A nanobody against a cyanobacterial putative restriction endonuclease domain

How does a binder hold a surface that offers both oily side chains and exposed backbone? The side chains favor nonpolar company, while the backbone needs hydrogen-bond partners to replace the water it loses. That is the problem posed by this site on a putative restriction endonuclease domain-containing protein from Cyanophyceae. All structures and binding outcomes here are computed, not measured, and may be mistaken.

The target: MTTVLNLKPLQDKMQEYLASGLRLGWLINYQDRQVEIYREGTGVDVVAMPVVLSGEEILPGFRLEIL

The starting nanobody: QVQLVESGGGLVQPGGSLRLSCAASGSTSSYFARGWYRQAPGKQRELVAHIFDNGITDYADSVKGRFTISRDNAKNTVYLQMNSLKPEDTAVYYCNELSSPGGTIRVGFSDDYDSWGQGTQVTVSS

The predicted pose of the binder on its target:
Amino acid sequence: MTTVLNLKPLQDKMQEYLASGLRLGWLINYQDRQVEIYREGTGVDVVAMPVVLSGEEILPGFRLEIL
Amino acid sequence: QVQLVESGGGLVQPGGSLRLSCAASGSTSSYFARGWYRQAPGKQRELVAHIFDNGITDYADSVKGRFTISRDNAKNTVYLQMNSLKPEDTAVYYCNELSSPGGTIRVGFSDDYDSWGQGTQVTVSS
């Protein structure tokens, strides 16, 4: 099975979610080993793995460690 | 579209046990994580436990050793076994799912409080 990550359509979808009221979202890119973090009002941060993702005030106490 | 239904709450004495169920219905099989959150009156909603698609679990420190999250994938159901219950566990318990289609995870939208549903009340009192 061959699967290719099409990042641009996913990034476009995340921007659409921001425009529709998304407060926190993640685009996890295992292929490039990075996460794009989408936040209302502050835009997009790109962080490399390993990383700990926090649910912040939306899912208080949720933490996801990606090695 | 996935719908999550919580059940199993009730009134129990300190030291007692309850088992909460979170049944998923709908056509998705691609969840990333499912978990339980709780909210006591006047307090912030907090994570209790979650289980990832790969089976890894995590717990809030306040419930470690007393609560166990588990799943039955054939039934699309996640369980929370709550043992040695304390009055401090009194809260409305909510189930939550994070889906990851293509690696996108929507953690929350504006006005998320209306999207959590009613939950199931757990009351620990003599």

Numbering runs sequentially along each chain, not by an antibody scheme. At the start, the binder's CDR3 loop pairs its backbone with the target's Gly21, Arg23, Leu24, Trp26 and Ile28, and rests side chains on the helix running from Leu10 to Ser20. Residues from all three CDRs and the framework cover a second target patch, from Ile58 to Leu64. Every edit is made in the binder, on the best design so far.

1. If you change Asp112 to Met, what outcome for binding would you anticipate? A predicted decline, so the edit is dropped. Asp112, in CDR3, has no steady contact with the target, yet with Met the complex can no longer be modelled reliably. The contacts do not explain this, though the acid may help the loop hold its shape.

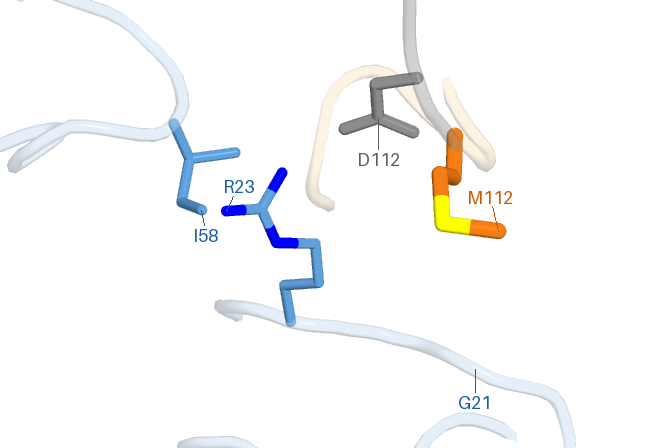
Asp112 to Met near the target's Gly21, Arg23 and Ile58, with the old side chain gray, the new one orange and target residues blue. These views use one predicted model apiece and draw its polar contacts as dashes; the discussion ignores those that don't recur across predictions.

2. Suppose we swap Thr104 to Ser and Phe109 to Gln. Is that an upgrade? No, it is a large predicted downgrade, and neither edit stays. In CDR3, Thr104 lies against the target's Leu10 and Met14, while Phe109 covers Tyr17, Ser20, Gly21 and Leu22. The candidate has no dependable placement. Both edits remove nonpolar surface, a plausible cause, but we cannot divide the blame.

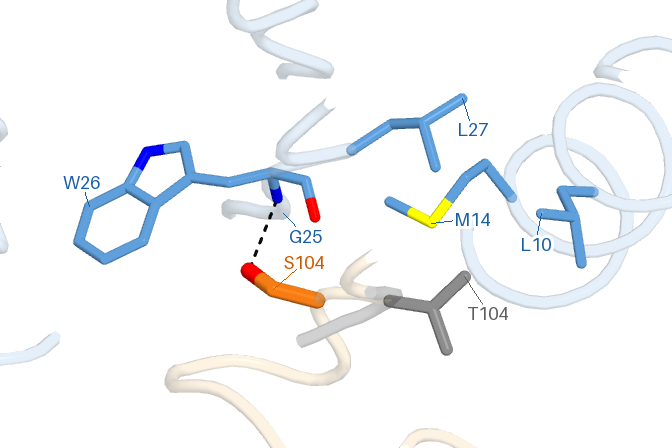
Thr104 to Ser, with the target's Leu10, Met14 and Trp26.

3. How does Val107 to Phe compare with the best design so far? It is predicted to underperform badly, and Val stays. This CDR3 residue bonds backbone to backbone with the target's Leu24 and nestles among Leu24, Trp26, Ile58 and Leu59. With Phe, no convincing complex emerges. The ring is probably too big for the space, however well its oily character suits the neighbors.

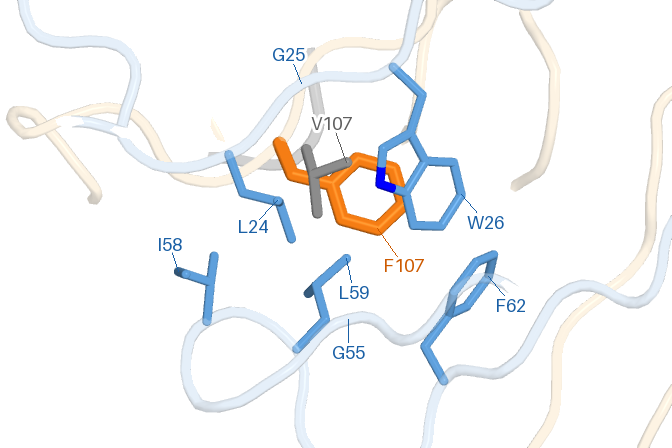
Val107 to Phe among the target's Leu24, Trp26, Ile58 and Leu59.

4. Which way does affinity move with Thr104 to Val and Ser110 to Gly? In the prediction it stays put, so we keep neither. Val, shaped much like Thr, meets the same target residues, Leu10 and Met14. Farther along CDR3, Gly110 keeps the backbone bond to the target's Gly21 but loses the one made by the serine side chain. Neither hydroxyl looks essential, although opposing effects could be cancelling.

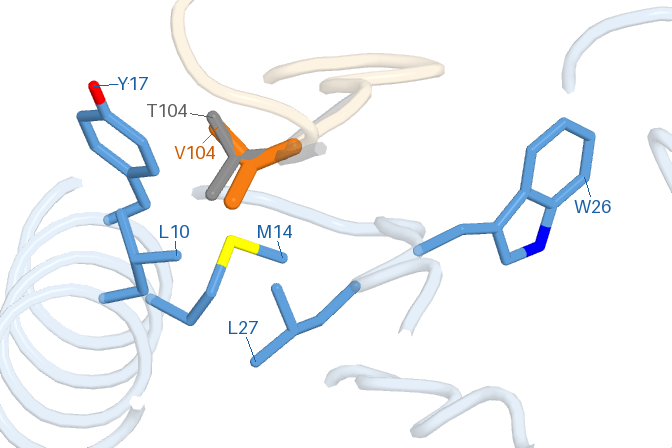
Thr104 to Val beside the target's Leu10, Met14 and Tyr17.

5. What would you expect from Pro101 to Glu? Expect much stronger binding; this candidate becomes the best design so far. Pro101, in CDR3, has no steady target contact, and Glu only grazes the target's Lys13 and Tyr17. Such light contact hardly explains so large a gain. Attraction to the positive lysine may contribute, as may freeing the loop from proline's rigid ring.

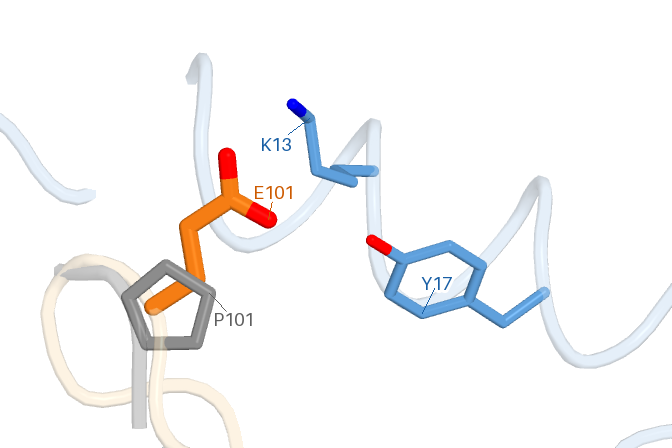
Pro101 to Glu near the target's Lys13 and Tyr17.

6. If you try Leu98 to Lys with Ser110 to Lys, what would you anticipate? A steep predicted decline, and both are discarded. Leu98, at the base of CDR3, sits against the target's Leu59 and Phe62, while Ser110 bonds to Gly21 and touches Arg23. The edited binder cannot be placed with any assurance. One lysine would enter an oily patch and the other approach a like charge, so either could be responsible.

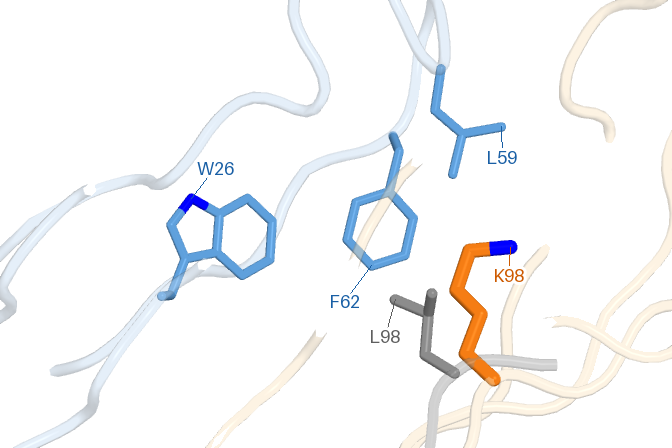
Leu98 to Lys, with the target's Trp26, Leu59 and Phe62.

7. Suppose we swap Thr104 to Ile and Val107 to Ser. Does binding improve? No, the prediction is more of a wash, and the pair is set aside. Ile104 trades the target's Leu10 for Lys13 and Tyr17 while keeping Met14. Ser107 gives up valine's nonpolar contacts, but retains the backbone bond to Leu24 and adds a side-chain bond to that backbone. The binder's Gly108 loses its bonds to Arg23 and Leu24, while its Tyr37 and Asn96 gain contact with Pro60 and Leu59, respectively. Gains and losses may be offsetting each other.

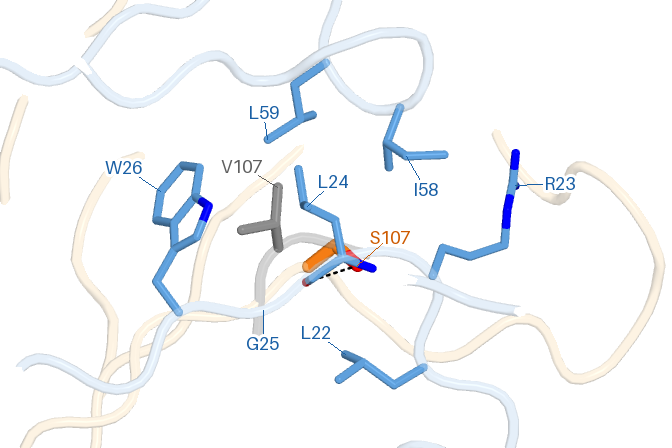
Val107 to Ser, with the target's Leu24, Trp26, Ile58 and Leu59.

8. How does His50 to Trp measure up? It probably matches the best design so far, and His remains. Either ring at this CDR2 position leans on the target's Phe62. In the binder's framework, Tyr37 gains a hydrogen bond to the backbone of the target's Pro60 as Leu47 loses its own. The larger ring seems to rearrange the interface without improving it.

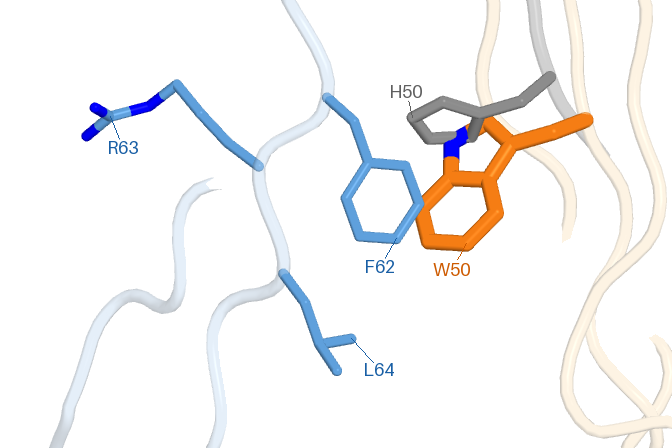
His50 to Trp beside the target's Phe62, Arg63 and Leu64.

9. Which direction does affinity take with Phe109 to Leu? As computed, it goes nowhere, so Phe stays. Leu keeps contact with the target's Leu22 but no longer reaches Tyr17, Ser20 or Gly21, and the binder's Ser110 settles against Gly21. A smaller nonpolar side chain apparently suffices here.

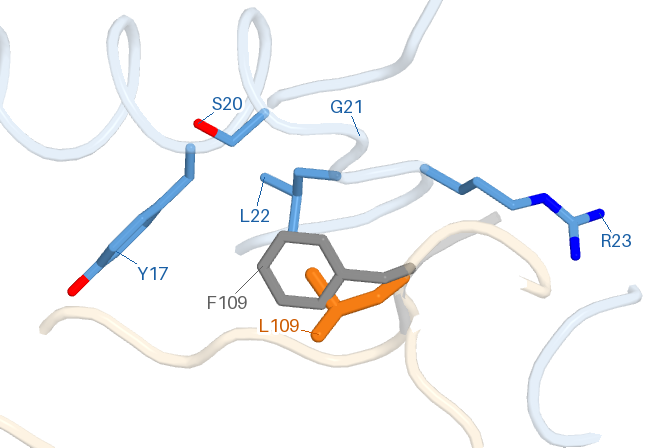
Phe109 to Leu, with the target's Tyr17, Ser20, Gly21 and Leu22.

10. What would you expect if we changed Leu98 to Arg? Expect far weaker binding, and the edit is rejected. Leucine's fit against the target's Leu59 and Phe62 gives way to a complex too uncertain to interpret. This time the edit stands alone. Together with the lysine candidate, it suggests that this oily patch cannot repay the cost of stripping water from a long, positively charged side chain.

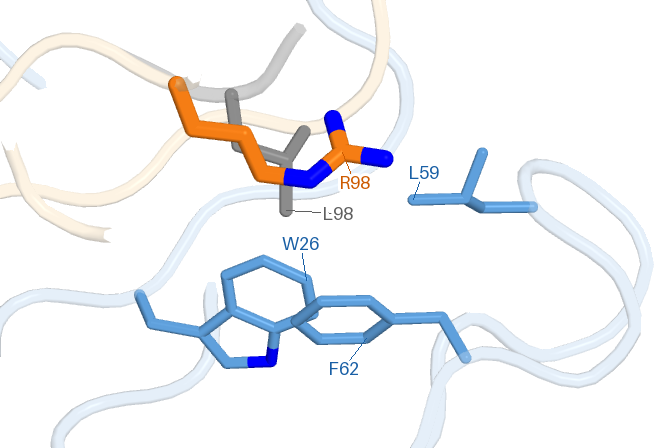
Leu98 to Arg near the target's Trp26, Leu59 and Phe62.

11. If you combine Glu101 to Asp with Val107 to Pro, what outcome do you foresee? A large predicted decline, so neither goes forward. The shorter Asp still brushes the target's Tyr17 but loses Lys13. Pro107 touches Leu24, Trp26 and Leu59, but loses Ile58 and the backbone bond to Leu24, as proline has no amide hydrogen to donate. Both edits could contribute.

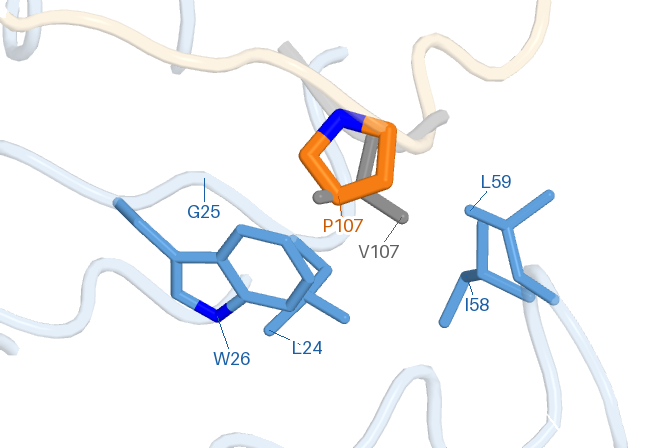
Val107 to Pro, with the target's Leu24, Trp26, Ile58 and Leu59.

12. Suppose we pair His50 to Trp with Thr104 to Ile. Is that a step up? Yes, it is a predicted upgrade, and both edits enter the best design so far. Ile104 keeps the target's Leu10 and Met14 and adds Lys13 and Tyr17. Trp50 reaches Leu59 as well as Phe62, and the binder's Tyr37 bonds to the backbone of Leu59 and Pro60, while Leu47 loses its bond to Pro60. Since Trp50 alone made little difference, wider coverage of the helix by Ile104 is the likelier cause, though the edits may cooperate.

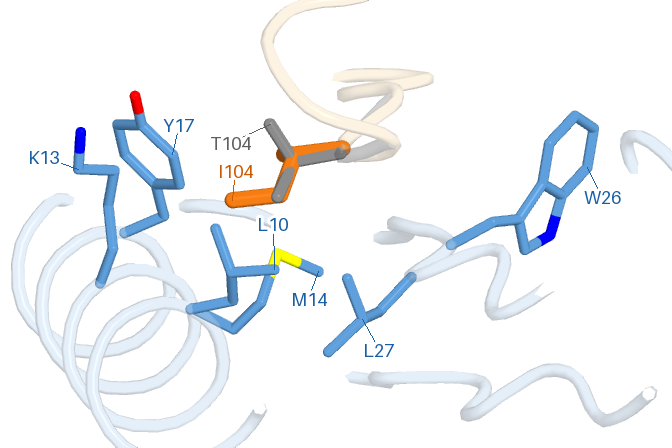
Thr104 to Ile against the target's Leu10, Lys13, Met14 and Tyr17.

13. How does Val107 to Pro fare by itself? It probably underperforms the best design so far, and Val is retained. Once more the backbone bond to the target's Leu24 and the contact with Ile58 disappear. Serine kept that bond and was tolerated alongside Ile104, so the missing backbone donor is a likely reason for the loss.

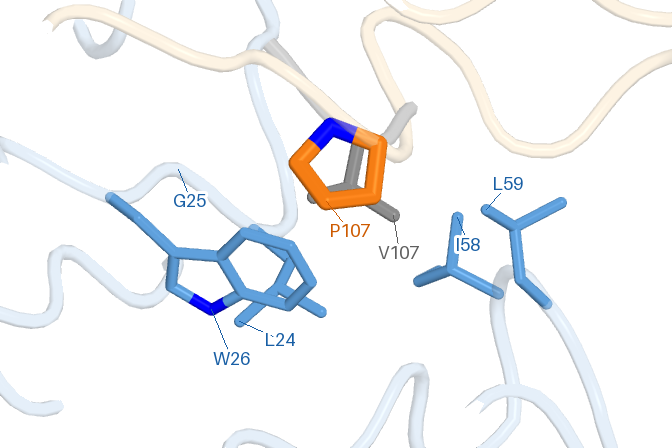
Val107 to Pro among the target's Leu24, Gly25, Trp26 and Leu59.

14. Which way does affinity move with Gly103 to Leu? Downward in the prediction, so Gly stays. This CDR3 position keeps its backbone bond to the target's Ile28, and Leu adds contact with Leu10 and Tyr30. The binder's Glu101 and Arg106 even gain hydrogen bonds to Tyr17, but its Ile104 loses Leu10 and its Phe109 loses Ser20. The contacts alone do not settle the matter. Leu may displace its neighbor, or the loop may need glycine's flexibility.

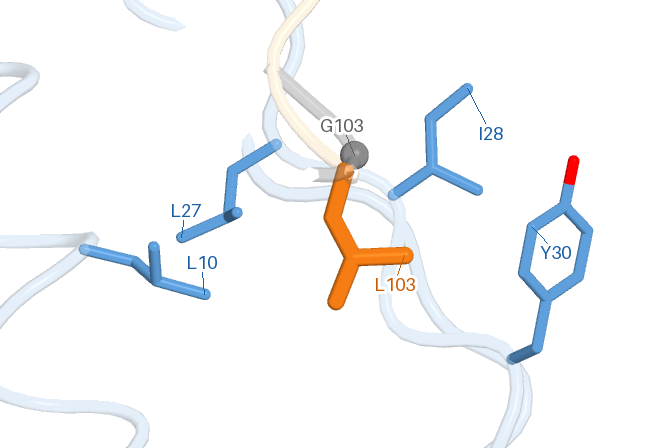
Gly103 to Leu near the target's Leu10, Ile28 and Tyr30.

15. What would you expect from Val107 to Ile? Expect roughly unchanged binding, and the edit is not adopted. Ile keeps the backbone bond to the target's Leu24 and the same contacts with Leu24, Trp26, Ile58 and Leu59. There seems to be room for one more carbon, but no reward for it.

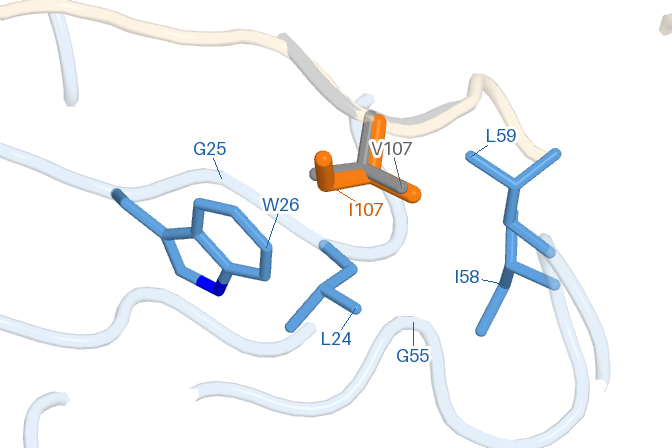
Val107 to Ile among the target's Leu24, Trp26, Ile58 and Leu59.

16. If you try Trp50 to Ala, what would you anticipate? A predicted improvement, and the edit is kept. Ala lets go of the target's Leu59 but still touches Phe62, as the binder's Ala33 now does again. The binder's Leu47 regains its backbone bond to Pro60, while Tyr37 loses its bonds to Leu59 and Pro60. Removing bulk may let this target loop settle more comfortably against the framework.

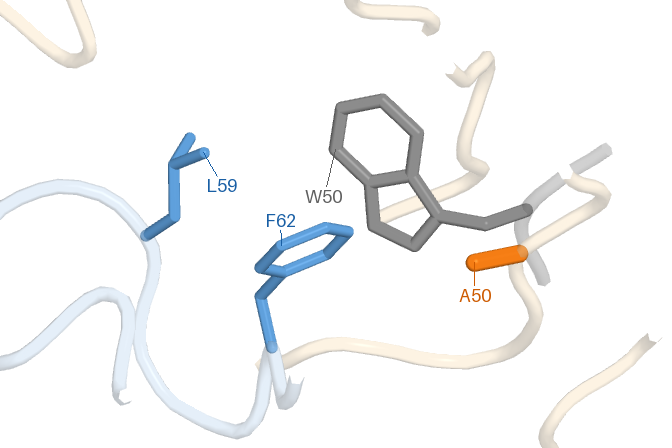
Trp50 to Ala beside the target's Leu59 and Phe62.

The best design overall carries His50 to Ala, Pro101 to Glu and Thr104 to Ile. It is predicted to bind far better than the starting nanobody, with a confidently modelled interface.

Its sequence: QVQLVESGGGLVQPGGSLRLSCAASGSTSSYFARGWYRQAPGKQRELVAAIFDNGITDYADSVKGRFTISRDNAKNTVYLQMNSLKPEDTAVYYCNELSSEGGIIRVGFSDDYDSWGQGTQVTVSS

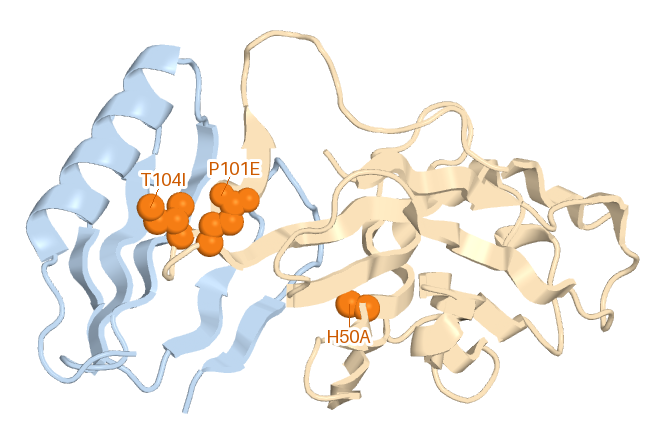
The whole final complex, with the target pale blue, the binder pale orange and the side chains that differ from the start as orange spheres.

So what does this target want? The predictions favor a CDR3 that pairs its backbone with the target from Gly21 to Ile28, through binder positions 103, 105, 107, 108 and 110. They favor Gly over Leu at 103, and Val or Ile at 107, where Phe and Pro are to be avoided. Facing the target's helix, they favor Ile at 104, though it was never tried alone, and a nonpolar Phe or Leu at 109. Glu at 101 brings the largest predicted gain, although it makes no firm contact in the final model.

Around the target's Leu59, Phe62 and Leu64, the predictions favor nonpolar cover from the binder's Leu98, supported by Phe32, Ala33, Tyr37, Phe52 and Trp116, with a small Ala at 50. They argue against positive charge at 98, against trading Asp112 for Met, and against assuming that a larger side chain or an added contact means a better binder.